Side-chain edits in a minibinder against a Paenibacillus LpdD-like protein

An arginine stood out on one helix of the target site, its long, positively charged side chain lying among both acidic and hydrophobic neighbours. It belonged to the LpdD-like chaperone-like domain-containing protein from Paenibacillus, and facing it was a helical minibinder of 81 residues. None of these binders was made or tested, so all structures and binding effects were computed rather than measured.

The target sequence, possibly a single domain of the protein, was: MNPEEIELTAMPVGCDLLLVISGGVRHIGAASTAYLNGERVEVQTSAVPHHKEHTISEDICIRVAEALNRTVTVVMGIHYDDLTKEGIKEVVEIVNNKVIQYLAQQM

The starting binder sequence was: HLTPKEKYLKRLKKEYVKKAAAYSLKLAEEFPGNFDAGQEIRDAFDAALVAIRKAKNEKEVKKALKDLKKEGEEIAKKHSQ

Folding the sequences together gives this model.
Amino acid sequence: MNPEEIELTAMPVGCDLLLVISGGVRHIGAASTAYLNGERVEVQTSAVPHHKEHTISEDICIRVAEALNRTVTVVMGIHYDDLTKEGIKEVVEIVNNKVIQYLAQQM
Amino acid sequence: HLTPKEKYLKRLKKEYVKKAAAYSLKLAEEFPGNFDAGQEIRDAFDAALVAIRKAKNEKEVKKALKDLKKEGEEIAKKHSQ
Repeated sequence: MNPEEIELTAMPVGCDLLLVISGGVRHIGAASTAYLNGERVEVQTSAVPHHKEHTISEDICIRVAEALNRTVTVVMGIHYDDLTKEGIKEVVEIVNNKVIQYLAQQM
Repeated sequence: HLTPKEKYLKRLKKEYVKKAAAYSLKLAEEFPGNFDAGQEIRDAFDAALVAIRKAKNEKEVKKALKDLKKEGEEIAKKHSQ
């Protein structure tokens, strides 16, 4: 697994934020939008059938929206053929580390 | 319209988010391949970020990082046994 293949791109949408997280054979598997409603984060997710990355976009979206106090959409376009269970865990770790780095730059 | 005190607090928050991220990433490197430790570290970092964002003064910003490091020590102890 080459961690440099995974990219996080951020685009401001006025006061709000679009994140695109891509890697491997890039095609969209899920998109989540989160916003703060008082102290709670509300989230909605659209997922492409038969893609198993469904929970990562939602988790990241909630985390970033809460940290930045912004409406955030996260688009996940990561696909690697024939990943083992350990390979999937490695991708998740790399993505989350890139999110930590992004948050450090934004605050 | 920001006062000098408010400008200082804003800069301090940025500095401490960077410190929290650096600490968290370094701690994660101590447990390569340990995804449970990685998740616990992420949760601790996220809590620290929320605490820093909500902090009203320098004391609360510094406490957020102190609490992160305390939790990080517990995570390290748990996963080193």

On the binder's first helix, Lys14, Val17 and Leu25 lay along the target's C-terminal stretch, between Asn97 and Met107. The second helix reached from Phe35, beside target Lys89, past that arginine, Arg63, to binder Arg53, beside target Asn69. Each candidate carried one edit and was compared with the incumbent, the best design up to that point, from which it was made.

The candidate with tyrosine in place of Arg53 showed a loss of predicted affinity. Near the end of the second helix, the arginine had donated a hydrogen bond to the backbone of target Glu66 and rested against Asn69. With tyrosine, the binder could not be placed reliably, so the new contacts were unknown. A stiff ring probably could not reach the backbone as the flexible arginine had, and the starting design remained the incumbent.

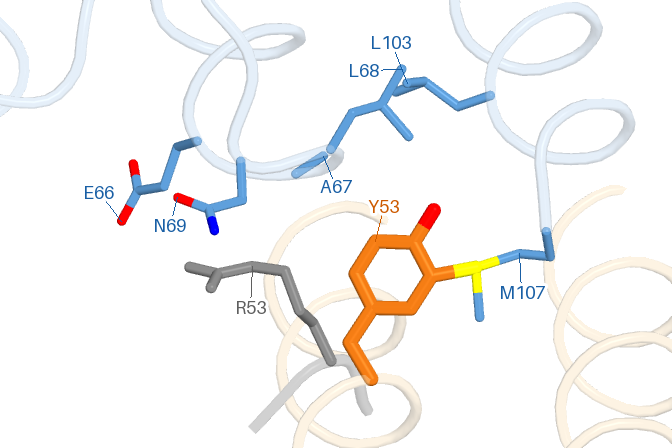
Tyrosine (orange) in place of binder Arg53 (gray), with target Glu66, Ala67, Leu68, Asn69, Leu103 and Met107 in blue. Dashes in these pictures mark polar contacts in a single prediction; the description keeps to bonds found in a majority of the models.

Glutamate in place of Val17 seemed to hurt predicted binding severely. From the first helix, the valine had touched target Ala104 and Met107, both nonpolar, whereas the edited binder had no dependable modelled position. A carboxylate gives up water reluctantly, and this patch presumably offered nothing in return. Valine stayed.

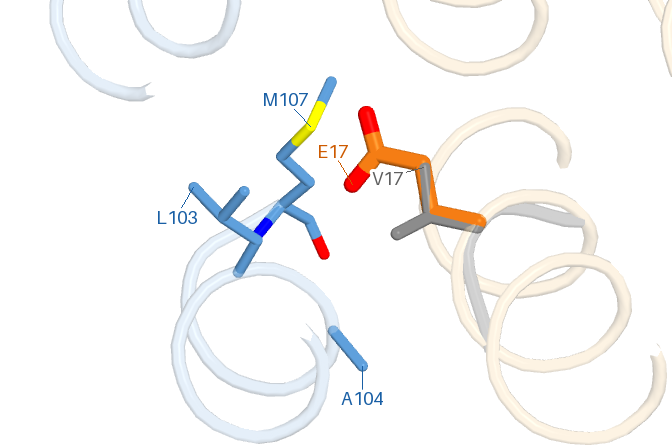
Glutamate in place of Val17, with the variant overlaid on the earlier design's pose beside target Leu103, Ala104 and Met107.

With phenylalanine in place of Arg42, the binder was predicted to outperform the incumbent by a wide margin. This second-helix arginine had formed a salt bridge with target Glu93 and touched Asn96, but it had also held its positive charge close to target Arg63. The phenylalanine settled among target Ile60, Arg63, Asn96, Val99 and Ile100, and its backbone made a hydrogen bond to Arg63. Filling a largely hydrophobic hollow while removing a repulsion probably outweighed the lost salt bridge.

The neighbours adjusted too. The backbone of binder Gly33 gained a hydrogen bond to target Glu93, binder Asp43 paired with target Arg63, and binder Phe35 exchanged its contact with target Glu90 for one with Val92. The Phe42 candidate became the incumbent.

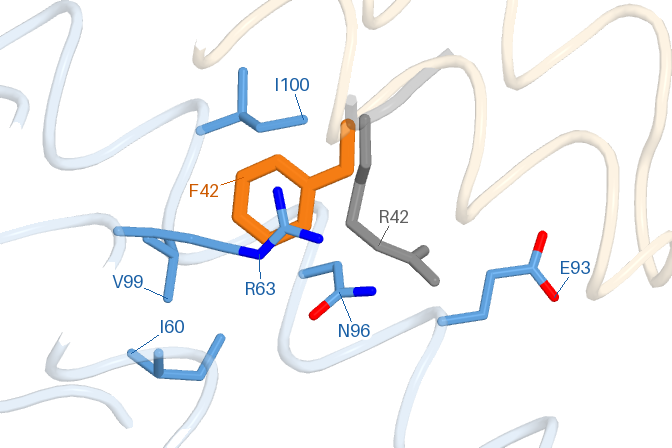
Phenylalanine in place of Arg42, with target Ile60, Arg63, Glu93, Asn96, Val99 and Ile100.

Histidine in place of Arg53 brought a large loss of predicted affinity. It still touched target Asn69 but made no hydrogen bond to the Glu66 backbone, probably because it was too short. The backbone bond from binder Phe42 to target Arg63 also disappeared, as did a salt bridge that the incumbent made between binder Lys54 and target Glu39. The disturbance thus appeared to spread along the helix, and the edit was dropped.

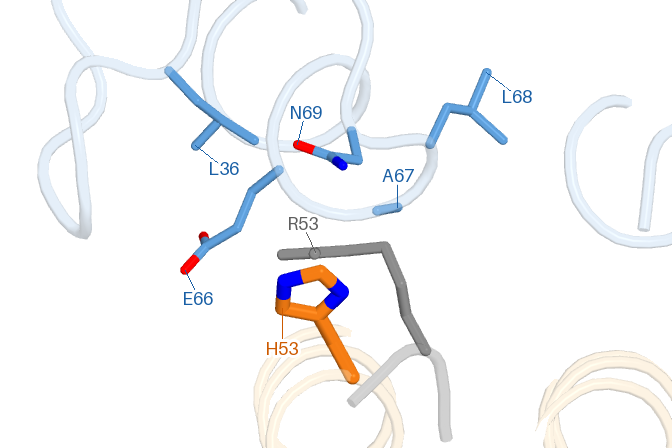
Histidine in place of Arg53, with target Leu36, Glu66, Ala67, Leu68 and Asn69.

Glutamine in place of Phe35 appeared to weaken modelled binding. The ring, early in the second helix, had lain against target Lys89 and Val92. Glutamine kept only Lys89, and binder Phe42 lost touch with target Ile60. A polar amide may have been a poor partner for the valine and the hydrocarbon stem of the lysine. Phe35 was retained.

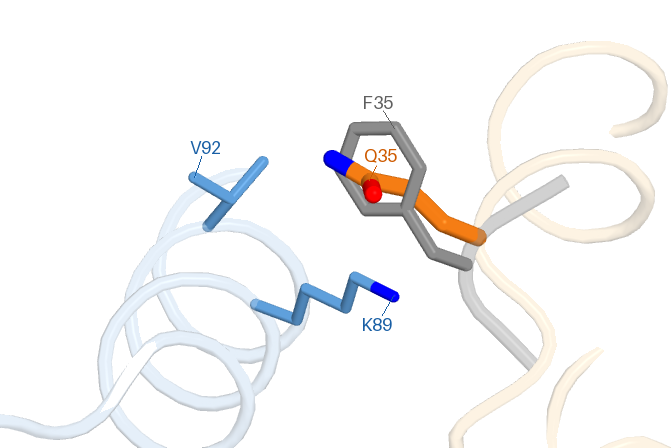
Glutamine in place of Phe35, with target Lys89 and Val92.

Assessed with proline in place of Arg53, the binder fell far below the incumbent in predicted binding. Proline only grazed target Met107, giving up both the Glu66 backbone bond and the Asn69 contact. Binder Phe42 lost its contact with target Ile60 and its backbone bond to Arg63, while binder Lys54 parted from target Glu39. Proline cannot donate a hydrogen bond and tends to distort helices, and either property could have contributed. Arginine stayed.

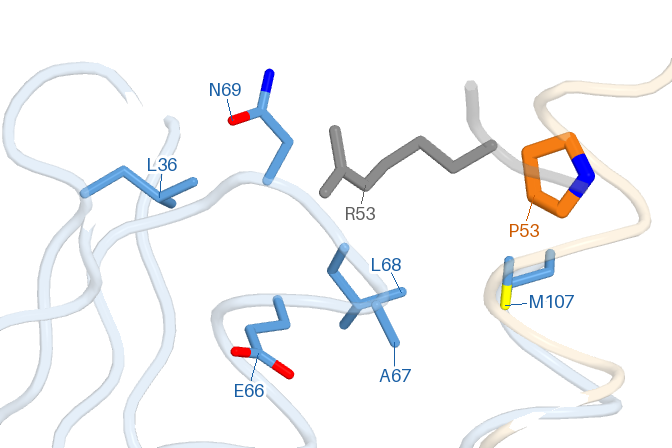
Proline in place of Arg53, with target Leu36, Glu66, Ala67, Leu68, Asn69 and Met107.

The candidate with arginine in place of Leu25 suffered a steep drop in predicted affinity. The leucine, on the first helix, had fitted against target Asn97, Ile100 and Gln101. Arginine kept only Ile100, and binder Phe42 again drew away from target Ile60. A long, charged side chain was probably hard to accommodate beside the isoleucine, and the edit was not kept.

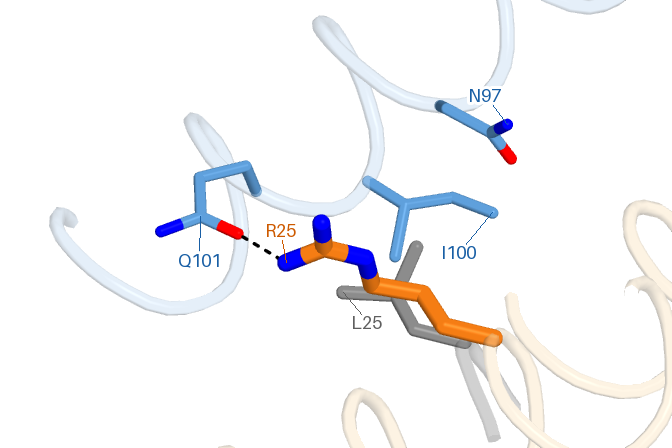
Arginine in place of Leu25, with target Asn97, Ile100 and Gln101.

Leucine in place of Asp43 seemed to help predicted binding. On the second helix, the aspartate had formed a salt bridge with target Arg63. Leucine instead leaned against that arginine, and the backbone bond from binder Phe42 to Arg63 was lost. Arginine offers a hydrocarbon stem and a flat face as well as a charge, and covering part of it may have been worth more than an ion pair competing with water. Leu43 was carried forward with Phe42.

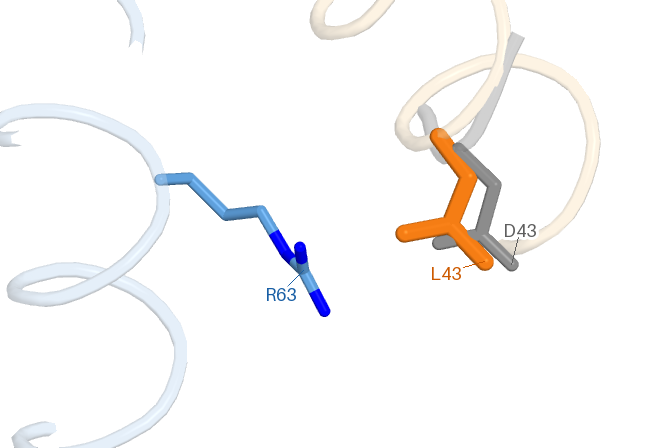
Leucine in place of Asp43, with target Arg63.

With valine in place of Leu49, the binder was predicted to perform much like the incumbent. The leucine had reached from the second helix to target Ala67 and Leu103. Valine touched Ala67 and Met107, while binder Lys18 picked up a contact with target Ala104. The exchange of nonpolar contacts looked roughly even, and the incumbent kept its leucine.

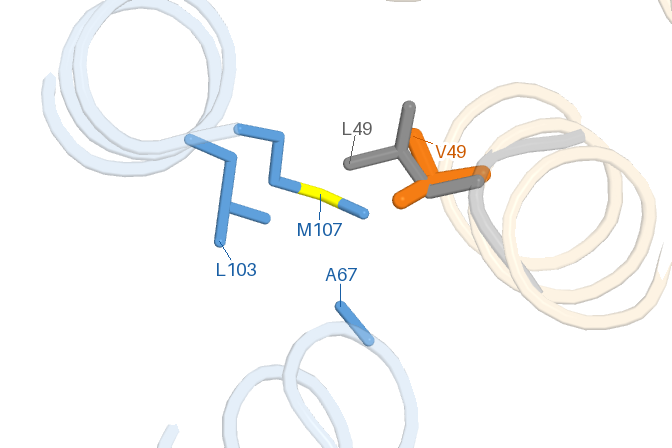
Valine in place of Leu49, with target Ala67, Leu103 and Met107.

Methionine in place of Leu25 gave a loss of computed affinity. In this comparison leucine touched target Asn97 and Ile100, whereas methionine touched Ile100 and Gln101. So small a shift did not explain the result, although a flexible methionine may have cost more to hold still than a branched leucine. Leu25 remained.

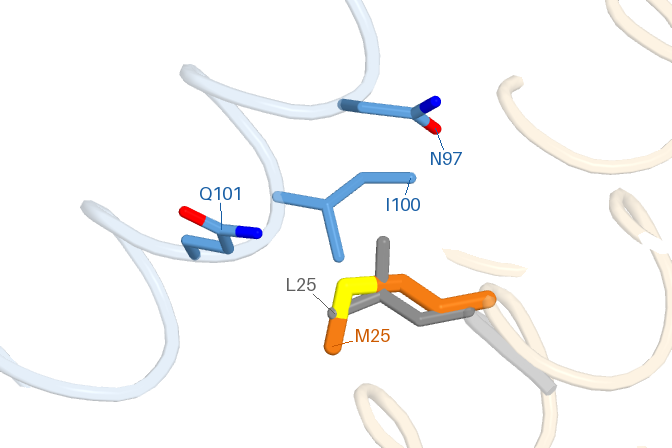
Methionine in place of Leu25, with target Asn97, Ile100 and Gln101.

Isoleucine in place of Asp46 appeared to strengthen modelled binding. One helical turn beyond binder Leu43, the aspartate had rested on target Arg63 with its negative charge close to that of target Glu66. Isoleucine preserved the Arg63 contact without the like-charge pairing, which was the likeliest source of the gain. An acid that looked well matched to one target residue had apparently been at odds with the next. Ile46 joined Phe42 and Leu43 in the incumbent.

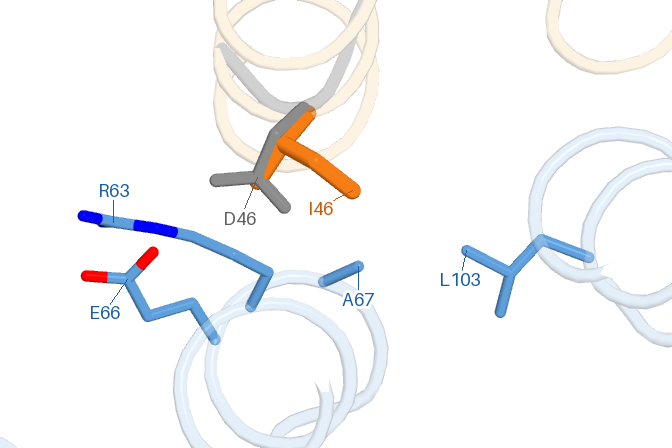
Isoleucine in place of Asp46, with target Arg63, Glu66, Ala67 and Leu103.

Valine in place of Leu49, assessed now alongside Ile46, again matched the incumbent in predicted binding. Leucine here touched target Ala67, Leu103 and Met107. Valine let go of Leu103, and binder Lys18 once more met target Ala104. The position seemed to accept either aliphatic side chain, and leucine was left in place.

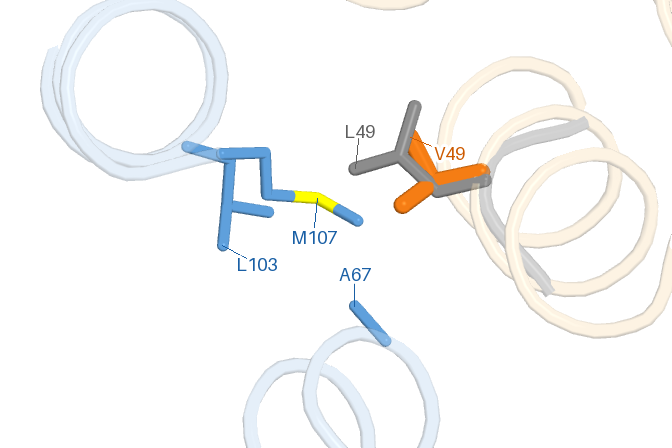
Valine in place of Leu49 in the Ile46 design, with target Ala67, Leu103 and Met107.

The candidate with alanine in place of Phe35 came out about level in predicted affinity. Phenylalanine had touched target Lys89 and Val92 and made a backbone hydrogen bond to Glu93, while alanine kept only Lys89. The ring therefore looked dispensable, which suggested that glutamine had suffered from what it introduced more than from what it removed. The incumbent was unchanged.

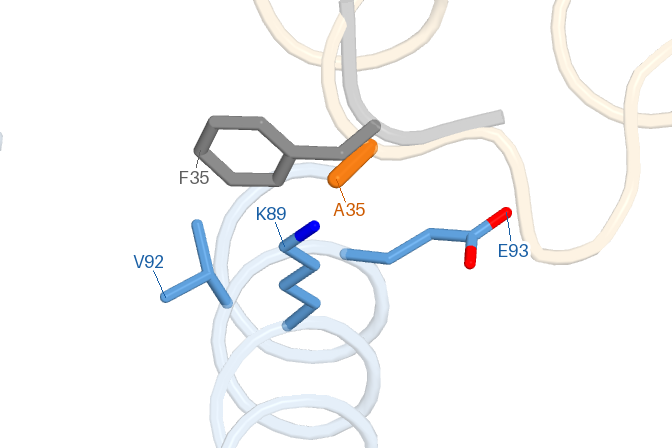
Alanine in place of Phe35, with target Lys89, Val92 and Glu93.

Tyrosine in place of Lys54 seemed to hurt computed binding. From the end of the second helix, the lysine had formed a salt bridge with Glu39 in a target loop, and tyrosine found no lasting partner on the target. Here a charge pair was surrendered with nothing to replace it, which probably accounted for the decline. Lysine stayed.

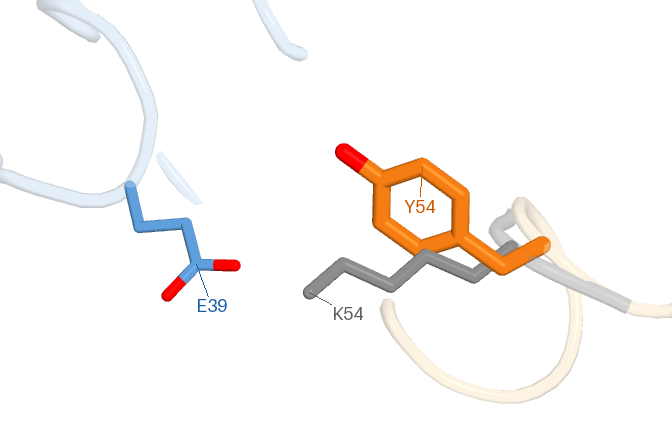
Tyrosine in place of Lys54, with target Glu39.

With glutamine in place of Phe42, the binder was predicted to underperform the incumbent. Glutamine still touched target Arg63, Asn96 and Ile100, and it added a hydrogen bond to the Asn96 backbone. However, it missed Ile60 and Val99, and binder Leu43 came away from target Arg63. The new bond apparently did not repay the lost hydrophobic contact, so Phe42 was kept.

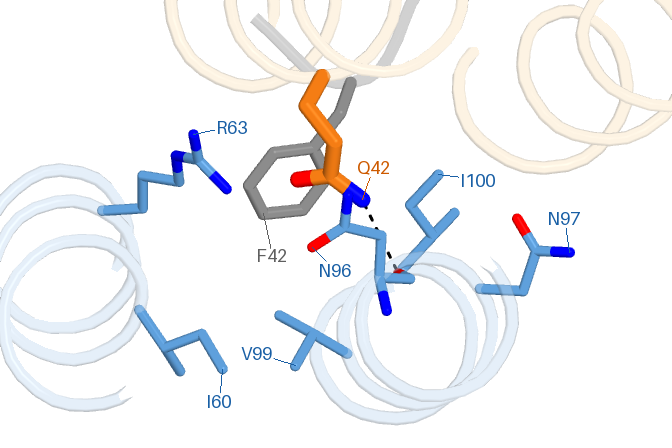
Glutamine in place of Phe42, with target Ile60, Arg63, Asn96, Asn97, Val99 and Ile100.

Glutamine in place of Leu25 left predicted affinity about the same. Where leucine had touched target Asn97, Ile100 and Gln101, glutamine stayed against Ile100 and formed a hydrogen bond with Asn97. That bond may have compensated for the reduced packing. Both arginine and methionine had lacked contact with Asn97, so engaging it perhaps mattered more than hydrophobicity alone. The incumbent retained Leu25.

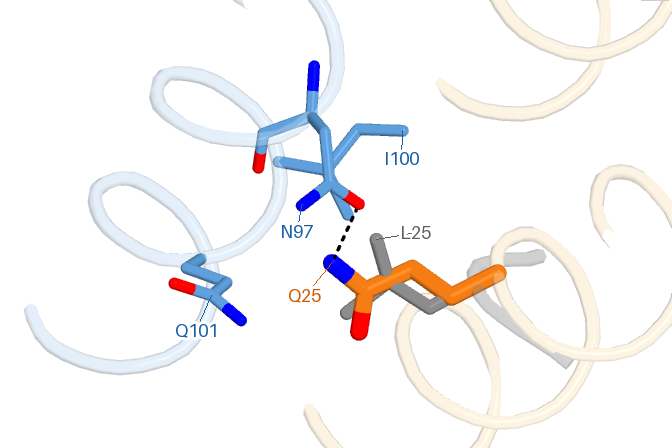
Glutamine in place of Leu25, with target Asn97, Ile100 and Gln101.

Tyrosine in place of Phe35 seemed not to matter for predicted binding. The new ring lay against target Lys89 and Val92 as the old one had, although the backbone bond to Glu93 was absent. Unlike glutamine, tyrosine could presumably present a nonpolar face while leaving its polar tip in water. The edit was not adopted.

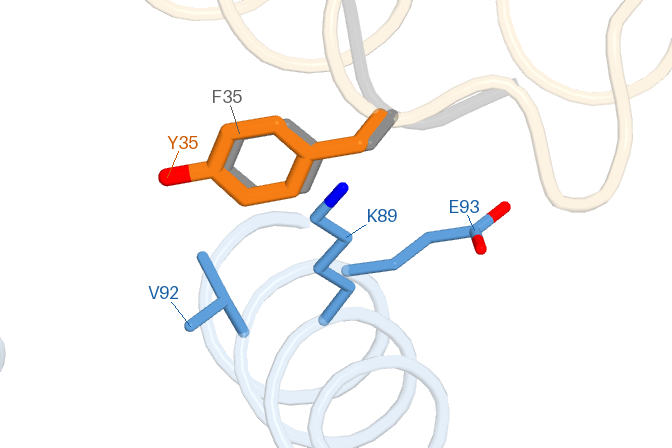
Tyrosine in place of Phe35, with target Lys89, Val92 and Glu93.

Assessed with phenylalanine in place of Lys18, the binder performed like the incumbent in modelled binding. This first-helix lysine had only brushed target Ala104, and the ring made no consistent contact at all. Extra hydrophobic surface apparently achieved little with nothing to rest against, and lysine stayed.

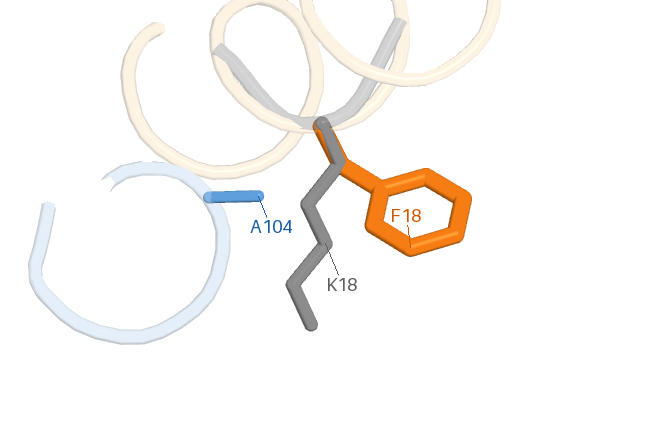
Phenylalanine in place of Lys18, with target Ala104.

The best design overall carried phenylalanine in place of Arg42, leucine in place of Asp43 and isoleucine in place of Asp46. Its predicted binding was far better than that of the starting design, and its interface was modelled with confidence.

Its sequence was: HLTPKEKYLKRLKKEYVKKAAAYSLKLAEEFPGNFDAGQEIFLAFIAALVAIRKAKNEKEVKKALKDLKKEGEEIAKKHSQ

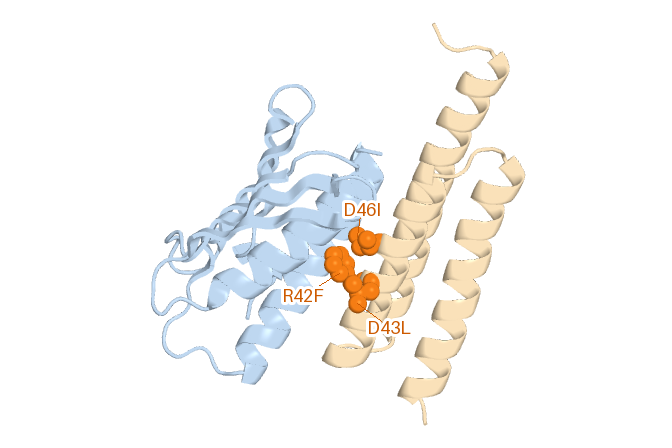
The whole final complex, with the target in pale blue, the binder in pale orange and the side chains that differ from the start as orange spheres.

Above all, the predictions favored a nonpolar middle on the binder's second helix. That meant phenylalanine at position 42, reaching target Ile60, Val99 and Ile100, and aliphatic side chains at 43 and 46 against target Arg63. At the end of that helix they favored long, basic side chains, with Arg53 bonding to the backbone of target Glu66 and Ala67 in the best design and Lys54 pairing with target Glu39. On the first helix they favored valine over glutamate at 17, beside target Met107, and leucine or glutamine at 25, engaging target Asn97 and Ile100.

There was latitude at binder position 35 for phenylalanine, tyrosine or alanine, at 49 for leucine or valine, and at 18 for lysine or phenylalanine. Binder Lys14, Ala21, Gln39, Phe45 and Val50 also met the target but were never varied, so their preferences remained unknown. The predictions argued against like charges beside target Arg63 or Glu66, an acid at binder position 17, arginine or methionine at 25, glutamine at 35 or 42, and giving up the polar contacts of Arg53 and Lys54.